Designing a nanobody against an antibiotic biosynthesis monooxygenase

Our target is an antibiotic biosynthesis monooxygenase from Actinomycetes: MPYVHVAHTPGQSLADYRAVAAEAVGDDPPQGLLVSIAGDADGALHTVDVWDSQASADRFAAERLFPAFQKTGRGPGAEATYVVFETDQVSLDGGAR

Our starting binder is a nanobody, numbered sequentially rather than by an antibody scheme: QVQLQESGGGLVQAGGSLRLSCTTSGFNFDGVFLSWFRQAPGEEREFVGAIFGRGDSTDYADSVKGRFTISRDNAKNTFYLQMNSLKTEDTAVYYCAAWEVEKGDPANWYLYWGQGTQVTVSS

In silico complex, binder last:
């Protein structure tokens, strides 16, 4: 079941996202990641990540993302909020071009 | 509710040693992951070192390897940064940073910072 992780992180930016991604991902894309969206809005970083399963998301978080947070000193602060859910309603039809 | 407090900073001569402490409260200490960072005036914050997991693994910036050691004392909910063979280039405000992972949602975590402690290394 596709697993959706939405984060809203005040005080972080797309520059922070890129620094963490360089450390966590580099040239080695994480297994099971279907969609990754990140952008700045209203003084906060917003991310939407869609995974083929929660297990894939949790494995990436534990093995790669969290160590990258530790090394960069960037990441969601105490005011971060999250929405997580599973769904089979994932469509990229408009992205066929 | 969650707090980090650094202490142990001060003035020290080059070649000397200093031990910083980061005392944590409001965390489950066994689940706390910690890094040390430093920032000199006019520079970006720089990674110093981290302790991973339950304290079995550490990593250090190349500039401090062999001179600095991170450790933890579970009884005191405290992490330490032992700094030996100090150089004037080590002068900075030192920060501890800790991450708490939301119970039941291992992809949701929260970064907390201490207020910093000044280390000044004179020649």
């Amino acid at each position: 079941m596709p697993y959706v992780h939405v984060a809203h992180t005040p005080g972080q930016s797309l520059a922070d996202y890129r620094a963490v991604a360089a450390e966590a991902v580099g040239d080695d894309p994480p297994q099971g990641l279907l969609v990754s969206i990140a952008g700045d809005a209203d003084g906060a970083l917003h991310t939407v990540d869609v995974w083929d399963s929660q297990a894939s998301a949790d494995r990436f978080a534990a093995e790669r993302l969290f160590p990258a947070f530790q090394k960069t000193g960037r990441g969601p602060g105490a005011e971060a909020t999250y929405v997580v859910f599973e769904t089979d309603q994932v469509s990229l039809d408009g992205g066929a071009r | 509710q969650v707090q980090l407090q650094e202490s142990g900073g001060g003035l020290v001569q080059a070649g000397g040693s200093l031990r910083l402490s980061c005392t944590t409260s409001g965390f489950n200490f066994d689940g706390v992951f910690l890094s040390w960072f430093r920032q000199a005036p006019g520079e970006e914050r720089e990674f110093v070192g981290a302790i991973f997991g339950r304290g079995d693994s550490t990593d250090y910036a190349d500039s401090v390897k062999g001179r600095f050691t991170i450790s933890r004392d579970n009884a005191k909910n405290t992490f330490y940064l032992q700094m030996n063979s100090l150089k004037t280039e080590d002068t900075a405000v030192y920060y501890c940073a800790a991450w708490e992972v939301e119970k039941g949602d291992p992809a949701n975590w929260y970064l907390y910072w201490g207020q910093g402690t000044q280390v000044t290394v004179s020649s």

Every structure and binding effect here is computed, not measured.

1. We begin with F33->V in the binder, which is predicted to make it bind far worse than the starting design, our reference. In CDR1, F33 rests against target F66; with valine, the nanobody has no reliable placement. A small branched side chain probably cannot fill the space of the aromatic ring. We keep F33.

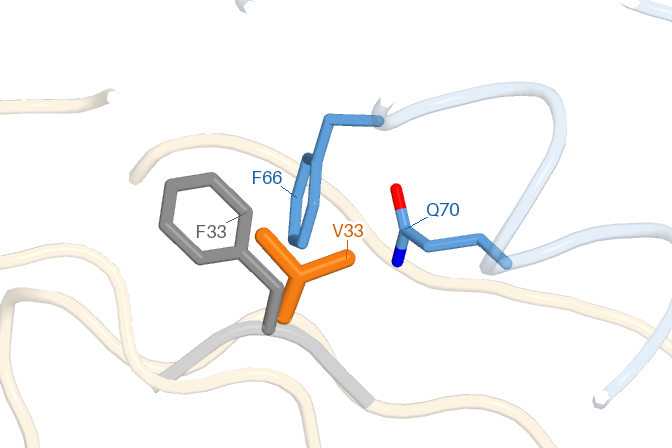
F33->V laid onto the reference pose, with the old side chain gray, the new one orange and target F66 and Q70 blue. Each close-up shows one of several predicted models, with close polar atoms joined by dashes; only those that persist from model to model count as bonds in the text.

2. N108->F + L111->Y greatly weakens predicted binding. In the reference's CDR3, N108 hydrogen-bonds to target H5 and touches target Y82, while L111 lies against target R74 and pairs its backbone with that of target P76. The variant has no dependable pose. Lost polarity or added bulk could be responsible, and we keep neither mutation.

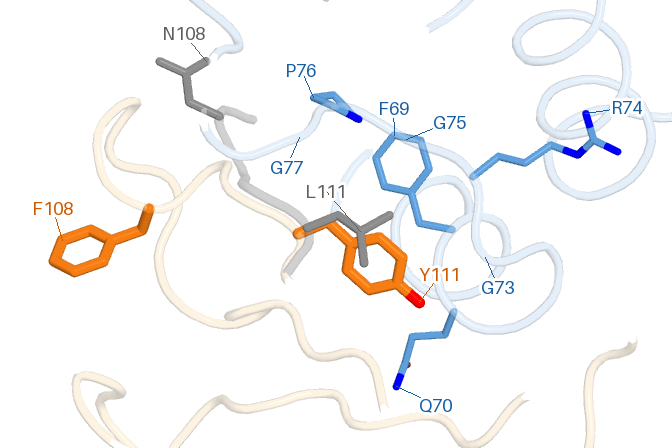
N108->F + L111->Y laid onto the reference pose, near target F69, Q70 and G73 through G77.

3. With D59->F + D105->R + Y110->F, affinity probably sinks far below the reference. Binder D59, in CDR2, forms a salt bridge with target K71 that phenylalanine cannot make. In CDR3, D105 only grazes target V84, and Y110 covers target A78, A80 and Y82. Losing the charge pair is a plausible cause, but no trustworthy pose emerges to check it. The reference stands.

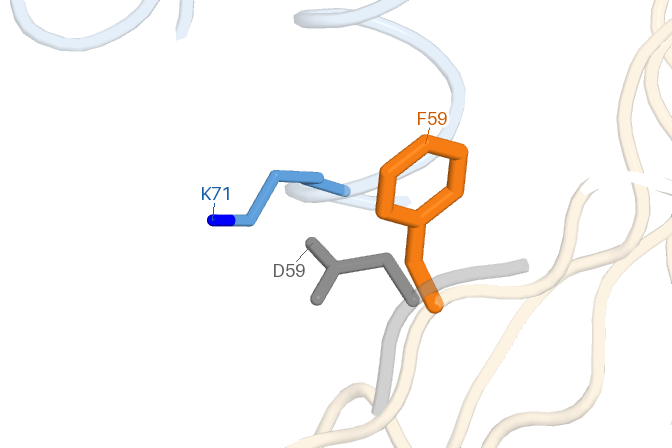
D59->F laid onto the reference pose, beside target K71.

4. N108->D + Y112->N gives a binder predicted to be looser than the reference. Aspartate puts a charge where the neutral binder N108 bonds to target H5, and asparagine removes the CDR3 ring that meets target A78. Either could hurt, and the variant's placement is too uncertain to say which. We set it aside.

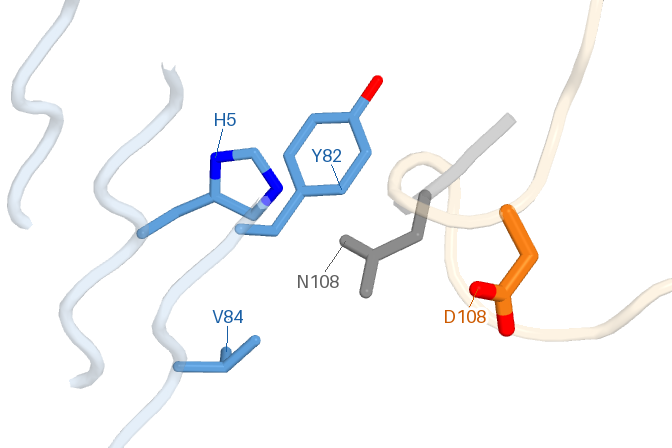
N108->D beside target H5, Y82 and V84.

5. For W99->F + W109->F + L111->T, the prediction flags a large affinity gain. Binder residue 99 keeps target F69 and Q70 but gives up F66 and G73. Binder residue 109 lets go of target P76, keeping F66, F69 and its backbone bond to Y82. T111 leaves target R74, retains the backbone pairing with P76 and adds a hydrogen bond to that proline's backbone, while framework F47 gains contact with target Q70. Smaller rings may seat better against the target helix, and threonine's hydroxyl may suit the adjoining loop, but we cannot divide the credit. This becomes the reference.

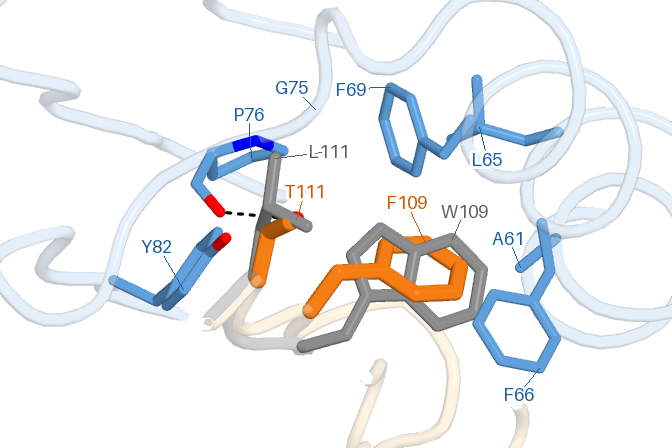
W109->F + L111->T among target F66, F69, G75, P76 and Y82.

6. I'd call L34->S + F99->Q + Y110->V a heavy loser for predicted binding. In CDR1, S34 gains a backbone hydrogen bond to target Q70, which leucine only brushed. But binder Q99 loses target F69, and V110 reaches only target A78. Binder A107 and N108 both lose their bonds to target H5, and contact with target Y82 passes from N108 to A107. Removing the rings seems to unsettle CDR3, so the reference stays.

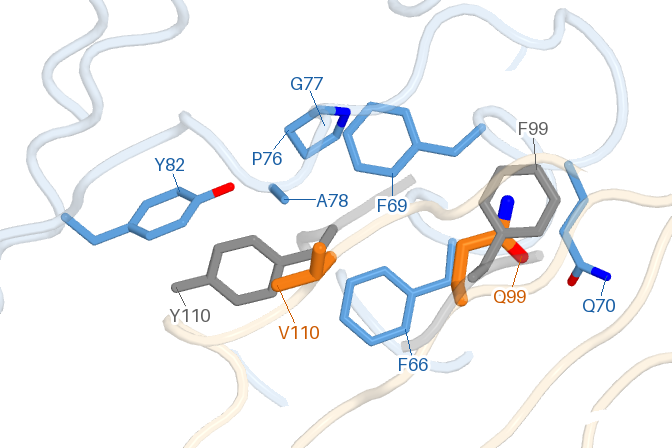
F99->Q + Y110->V with target F69, Q70, A78 and Y82.

7. F109->M + Y110->L is predicted to make the nanobody bind far worse. Methionine preserves the contacts with target F66, F69 and Y82. Leucine keeps target A78 but loses A80 and Y82, and binder A107 no longer bonds to target H5. That points toward the missing tyrosine, whose broad face leucine may be unable to replace. Neither mutation goes forward.

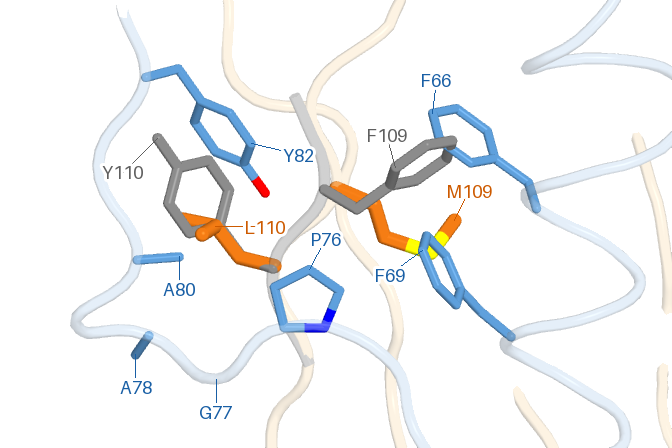
F109->M + Y110->L with target F66, F69, A78, A80 and Y82.

8. F52->S + P106->S weakens computed binding. In CDR2, F52 lies against target P67 and Q70, whereas serine hardly reaches Q70. In CDR3, S106 replaces proline's packing against target D58 with a hydrogen bond. That bond apparently does not repay the lost ring surface, or perhaps the lost rigidity of proline, and we keep the reference.

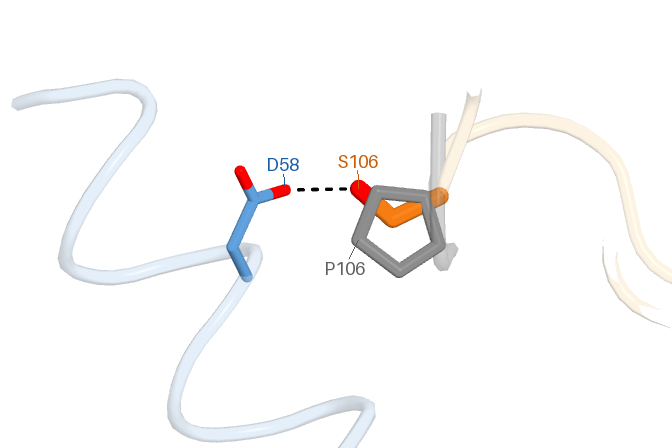
P106->S beside target D58.

9. The F33->V + A107->Y variant's affinity probably falls far below the reference. Binder F33 now only skims target Q70, while A107, in CDR3, bonds to target H5 through its backbone. The variant finds no convincing pose, and we drop it. F33->V was damaging alone, so it may suffice here too, although so light a contact does not explain why.

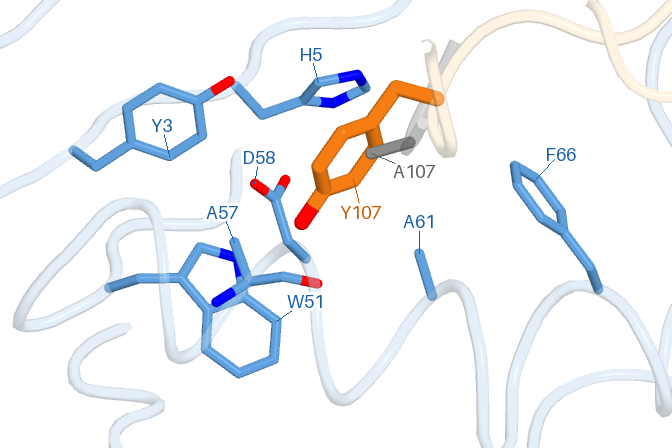
A107->Y among target H5, W51, A57, D58 and A61.

10. F109->W + Y110->N is expected to give a much looser binder. It has no secure placement, so we cannot read its new contacts. Tryptophan at 109 did fit against target F66 and F69 in the starting design. I therefore lean toward blaming asparagine, which seems too small and polar to cover target A78, A80 and Y82. The reference holds.

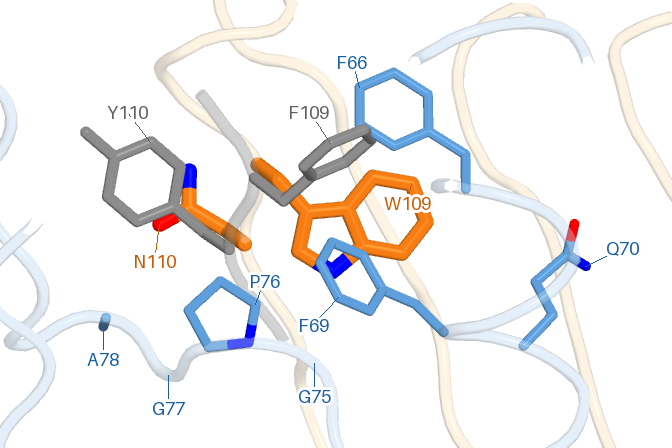
F109->W + Y110->N near target F66, F69, P76 and A78.

11. On Y110->K + Y112->I, the flag is a large predicted affinity loss. Lysine retains only target A78, and isoleucine makes no lasting contact. Elsewhere, binder F37 loses target K71, binder P106 loses target D58, and binder N108 loses its bond to target H5. The flat tyrosine rings may help position the wider interface, and we keep both.

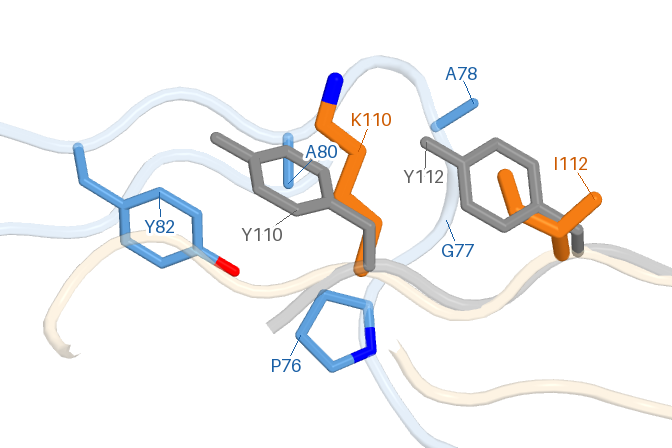
Y110->K + Y112->I with target A78, A80 and Y82.

12. I'd call A107->Y + F109->L a predicted winner. Binder Y107 gives up alanine's backbone bond to target H5, but nestles among target H5, W51, A57, A61 and L65 and hydrogen-bonds to W51. Leucine preserves the packing against target F66 and F69 and the backbone bond to Y82, so position 109 appears not to need a ring. The extra buried surface at 107 may help, though either mutation could supply the gain. Both enter the new reference.

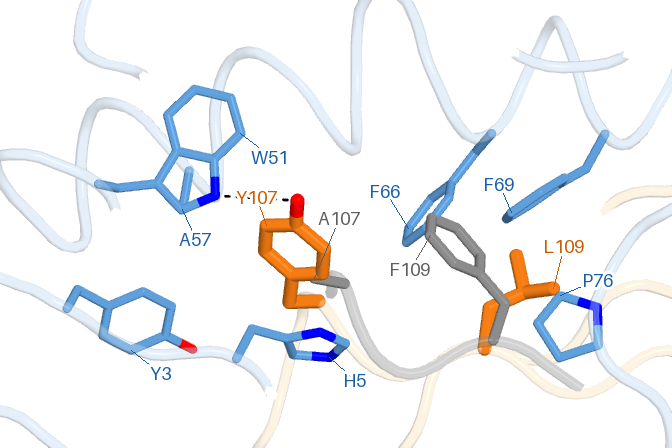
A107->Y + F109->L among target H5, W51, A57, F66 and F69.

13. V101->I + N108->D + L109->P makes the modelled nanobody bind far worse. In the reference's CDR3, V101 touches target F66, N108 bonds to target H5, and the L109 backbone bonds to target Y82. Proline has no amide hydrogen and constrains the backbone, so it may disrupt that last bond. With no reliable pose, and N108->D already part of a losing variant, the cause stays open. We discard all three.

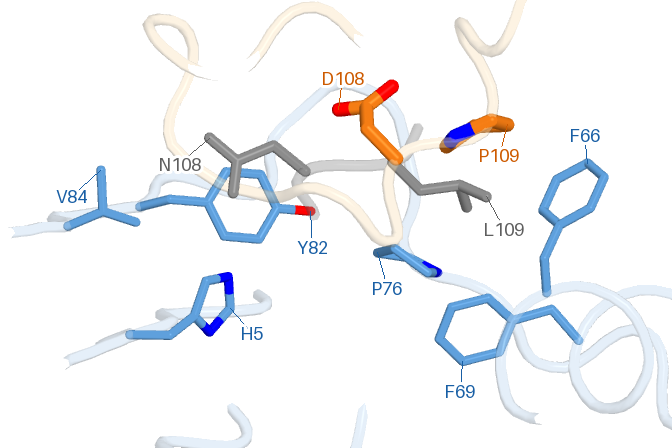
N108->D + L109->P with target H5, F66, F69 and Y82.

14. Y107->S strengthens predicted binding. Serine surrenders the tyrosine's broad packing and its bond to target W51, but restores the backbone bond to target H5 and adds a hydrogen bond to target D58. Because this mutation comes alone, it earns the credit. Well-placed polar bonds seem to be worth more here than bulk, and this variant becomes the reference.

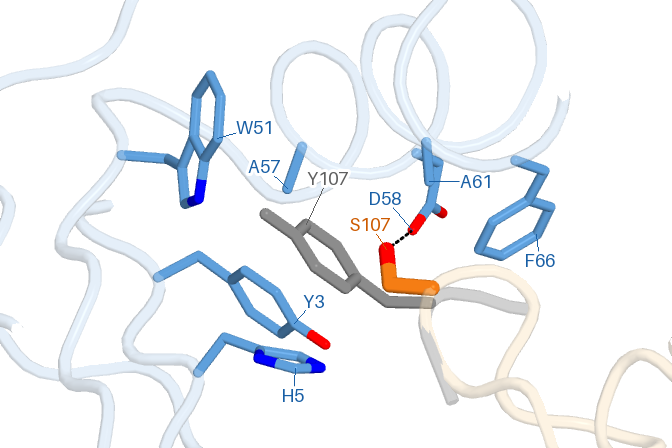
Y107->S among target H5, W51, A57, D58 and A61.

15. With E102->R + P106->F + T111->Q, affinity probably drops far below the reference. In CDR3, residue 102 goes from grazing target Y82 to no stable contact, and residue 106 trades target D58 for A61 and F66. Q111 keeps the backbone pairing with target P76, but shifts its side-chain bond to the backbone of target G75 and touches G73 and G75. Binder S35 also gains packing against target Q70. These contacts do not readily explain the loss, and the reference stays.

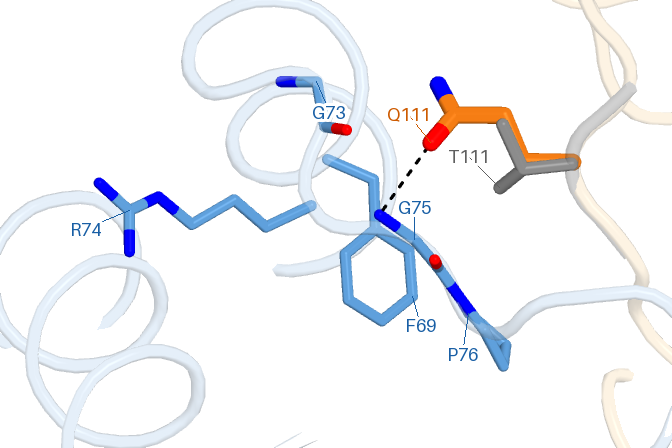
T111->Q beside target F69 and G73 through P76.

16. Y112->D yields a binder predicted to be far looser, with no well-defined pose. In the reference, this tyrosine leans on target A78. Aspartate is short and charged, presumably a poor partner for a methyl group. As a lone mutation, it shows that position 112 matters in its own right, and we retain the tyrosine.

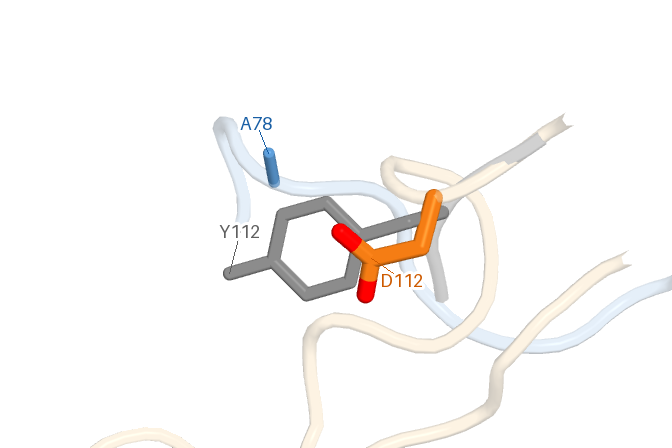
Y112->D laid onto the reference pose, beside target A78.

17. For F33->T + Y110->K + T111->L, the calculation flags a large affinity loss. The mutations remove the binder rings that meet target Q70 and the target's A78, A80 and Y82 patch, along with the hydroxyl that bonds to target P76. The variant cannot be placed with confidence, and any of these losses could contribute. We keep the reference.

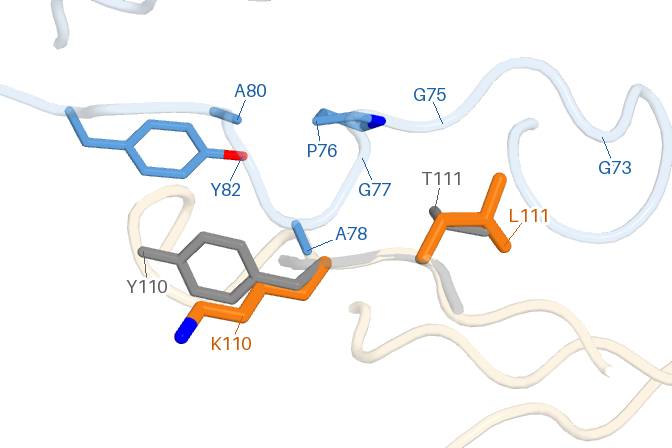
Y110->K + T111->L laid onto the reference pose, near target P76, A78, A80 and Y82.

The best design overall is variant 14, which differs from the start by W99->F + A107->S + W109->L + L111->T. It is predicted to bind far better than the start, with a confidently modelled interface.

Here is its sequence: QVQLQESGGGLVQAGGSLRLSCTTSGFNFDGVFLSWFRQAPGEEREFVGAIFGRGDSTDYADSVKGRFTISRDNAKNTFYLQMNSLKTEDTAVYYCAAFEVEKGDPSNLYTYWGQGTQVTVSS

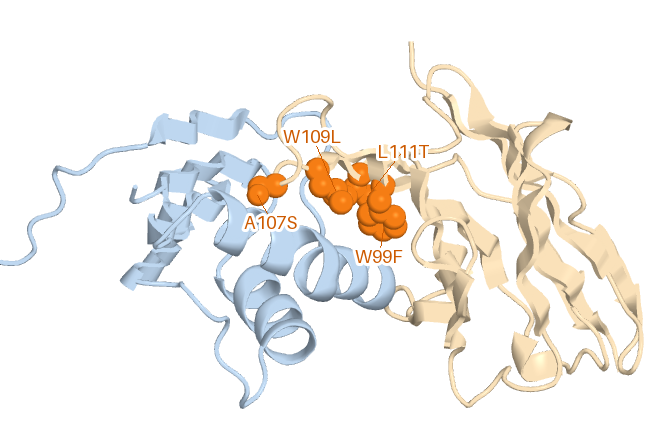
The whole final complex, with the target pale blue, the binder pale orange and side chains that differ from the start as orange spheres.

So what does this target want from a binder? Along the target's helical stretch from F66 to T72, the predictions favor hydrophobic cover from binder F33, F37, F47, F52, F99, V101 and L109. Phenylalanine at 99 and leucine at 109 suggest that moderate size is enough, although neither was tested alone. Binder L34, S35 and I51 add hydrogen bonds to target Q70, and the acidic binder D59 pairs with target K71.

Around target H5, D58 and Y82, the predictions favor binder P106, a small hydroxyl side chain at 107, a neutral amide at 108, and a backbone free to hydrogen-bond at 109. Along the target loop from G73 to A80, they favor threonine at binder 111, bonded to target P76 and flanked by tyrosines at 110 and 112, with framework W113 against target G73.

The clearest things to avoid in the binder are valine at 33 and aspartate at 112, each costly alone. Every variant that replaces N108 or Y110 also fares worse, as do those that remove F52 or D59 or put proline at 109, though always alongside other mutations. Above all, the predictions favor keeping the rings at 33, 110 and 112 while placing small hydrogen-bonding side chains at 107 and 111.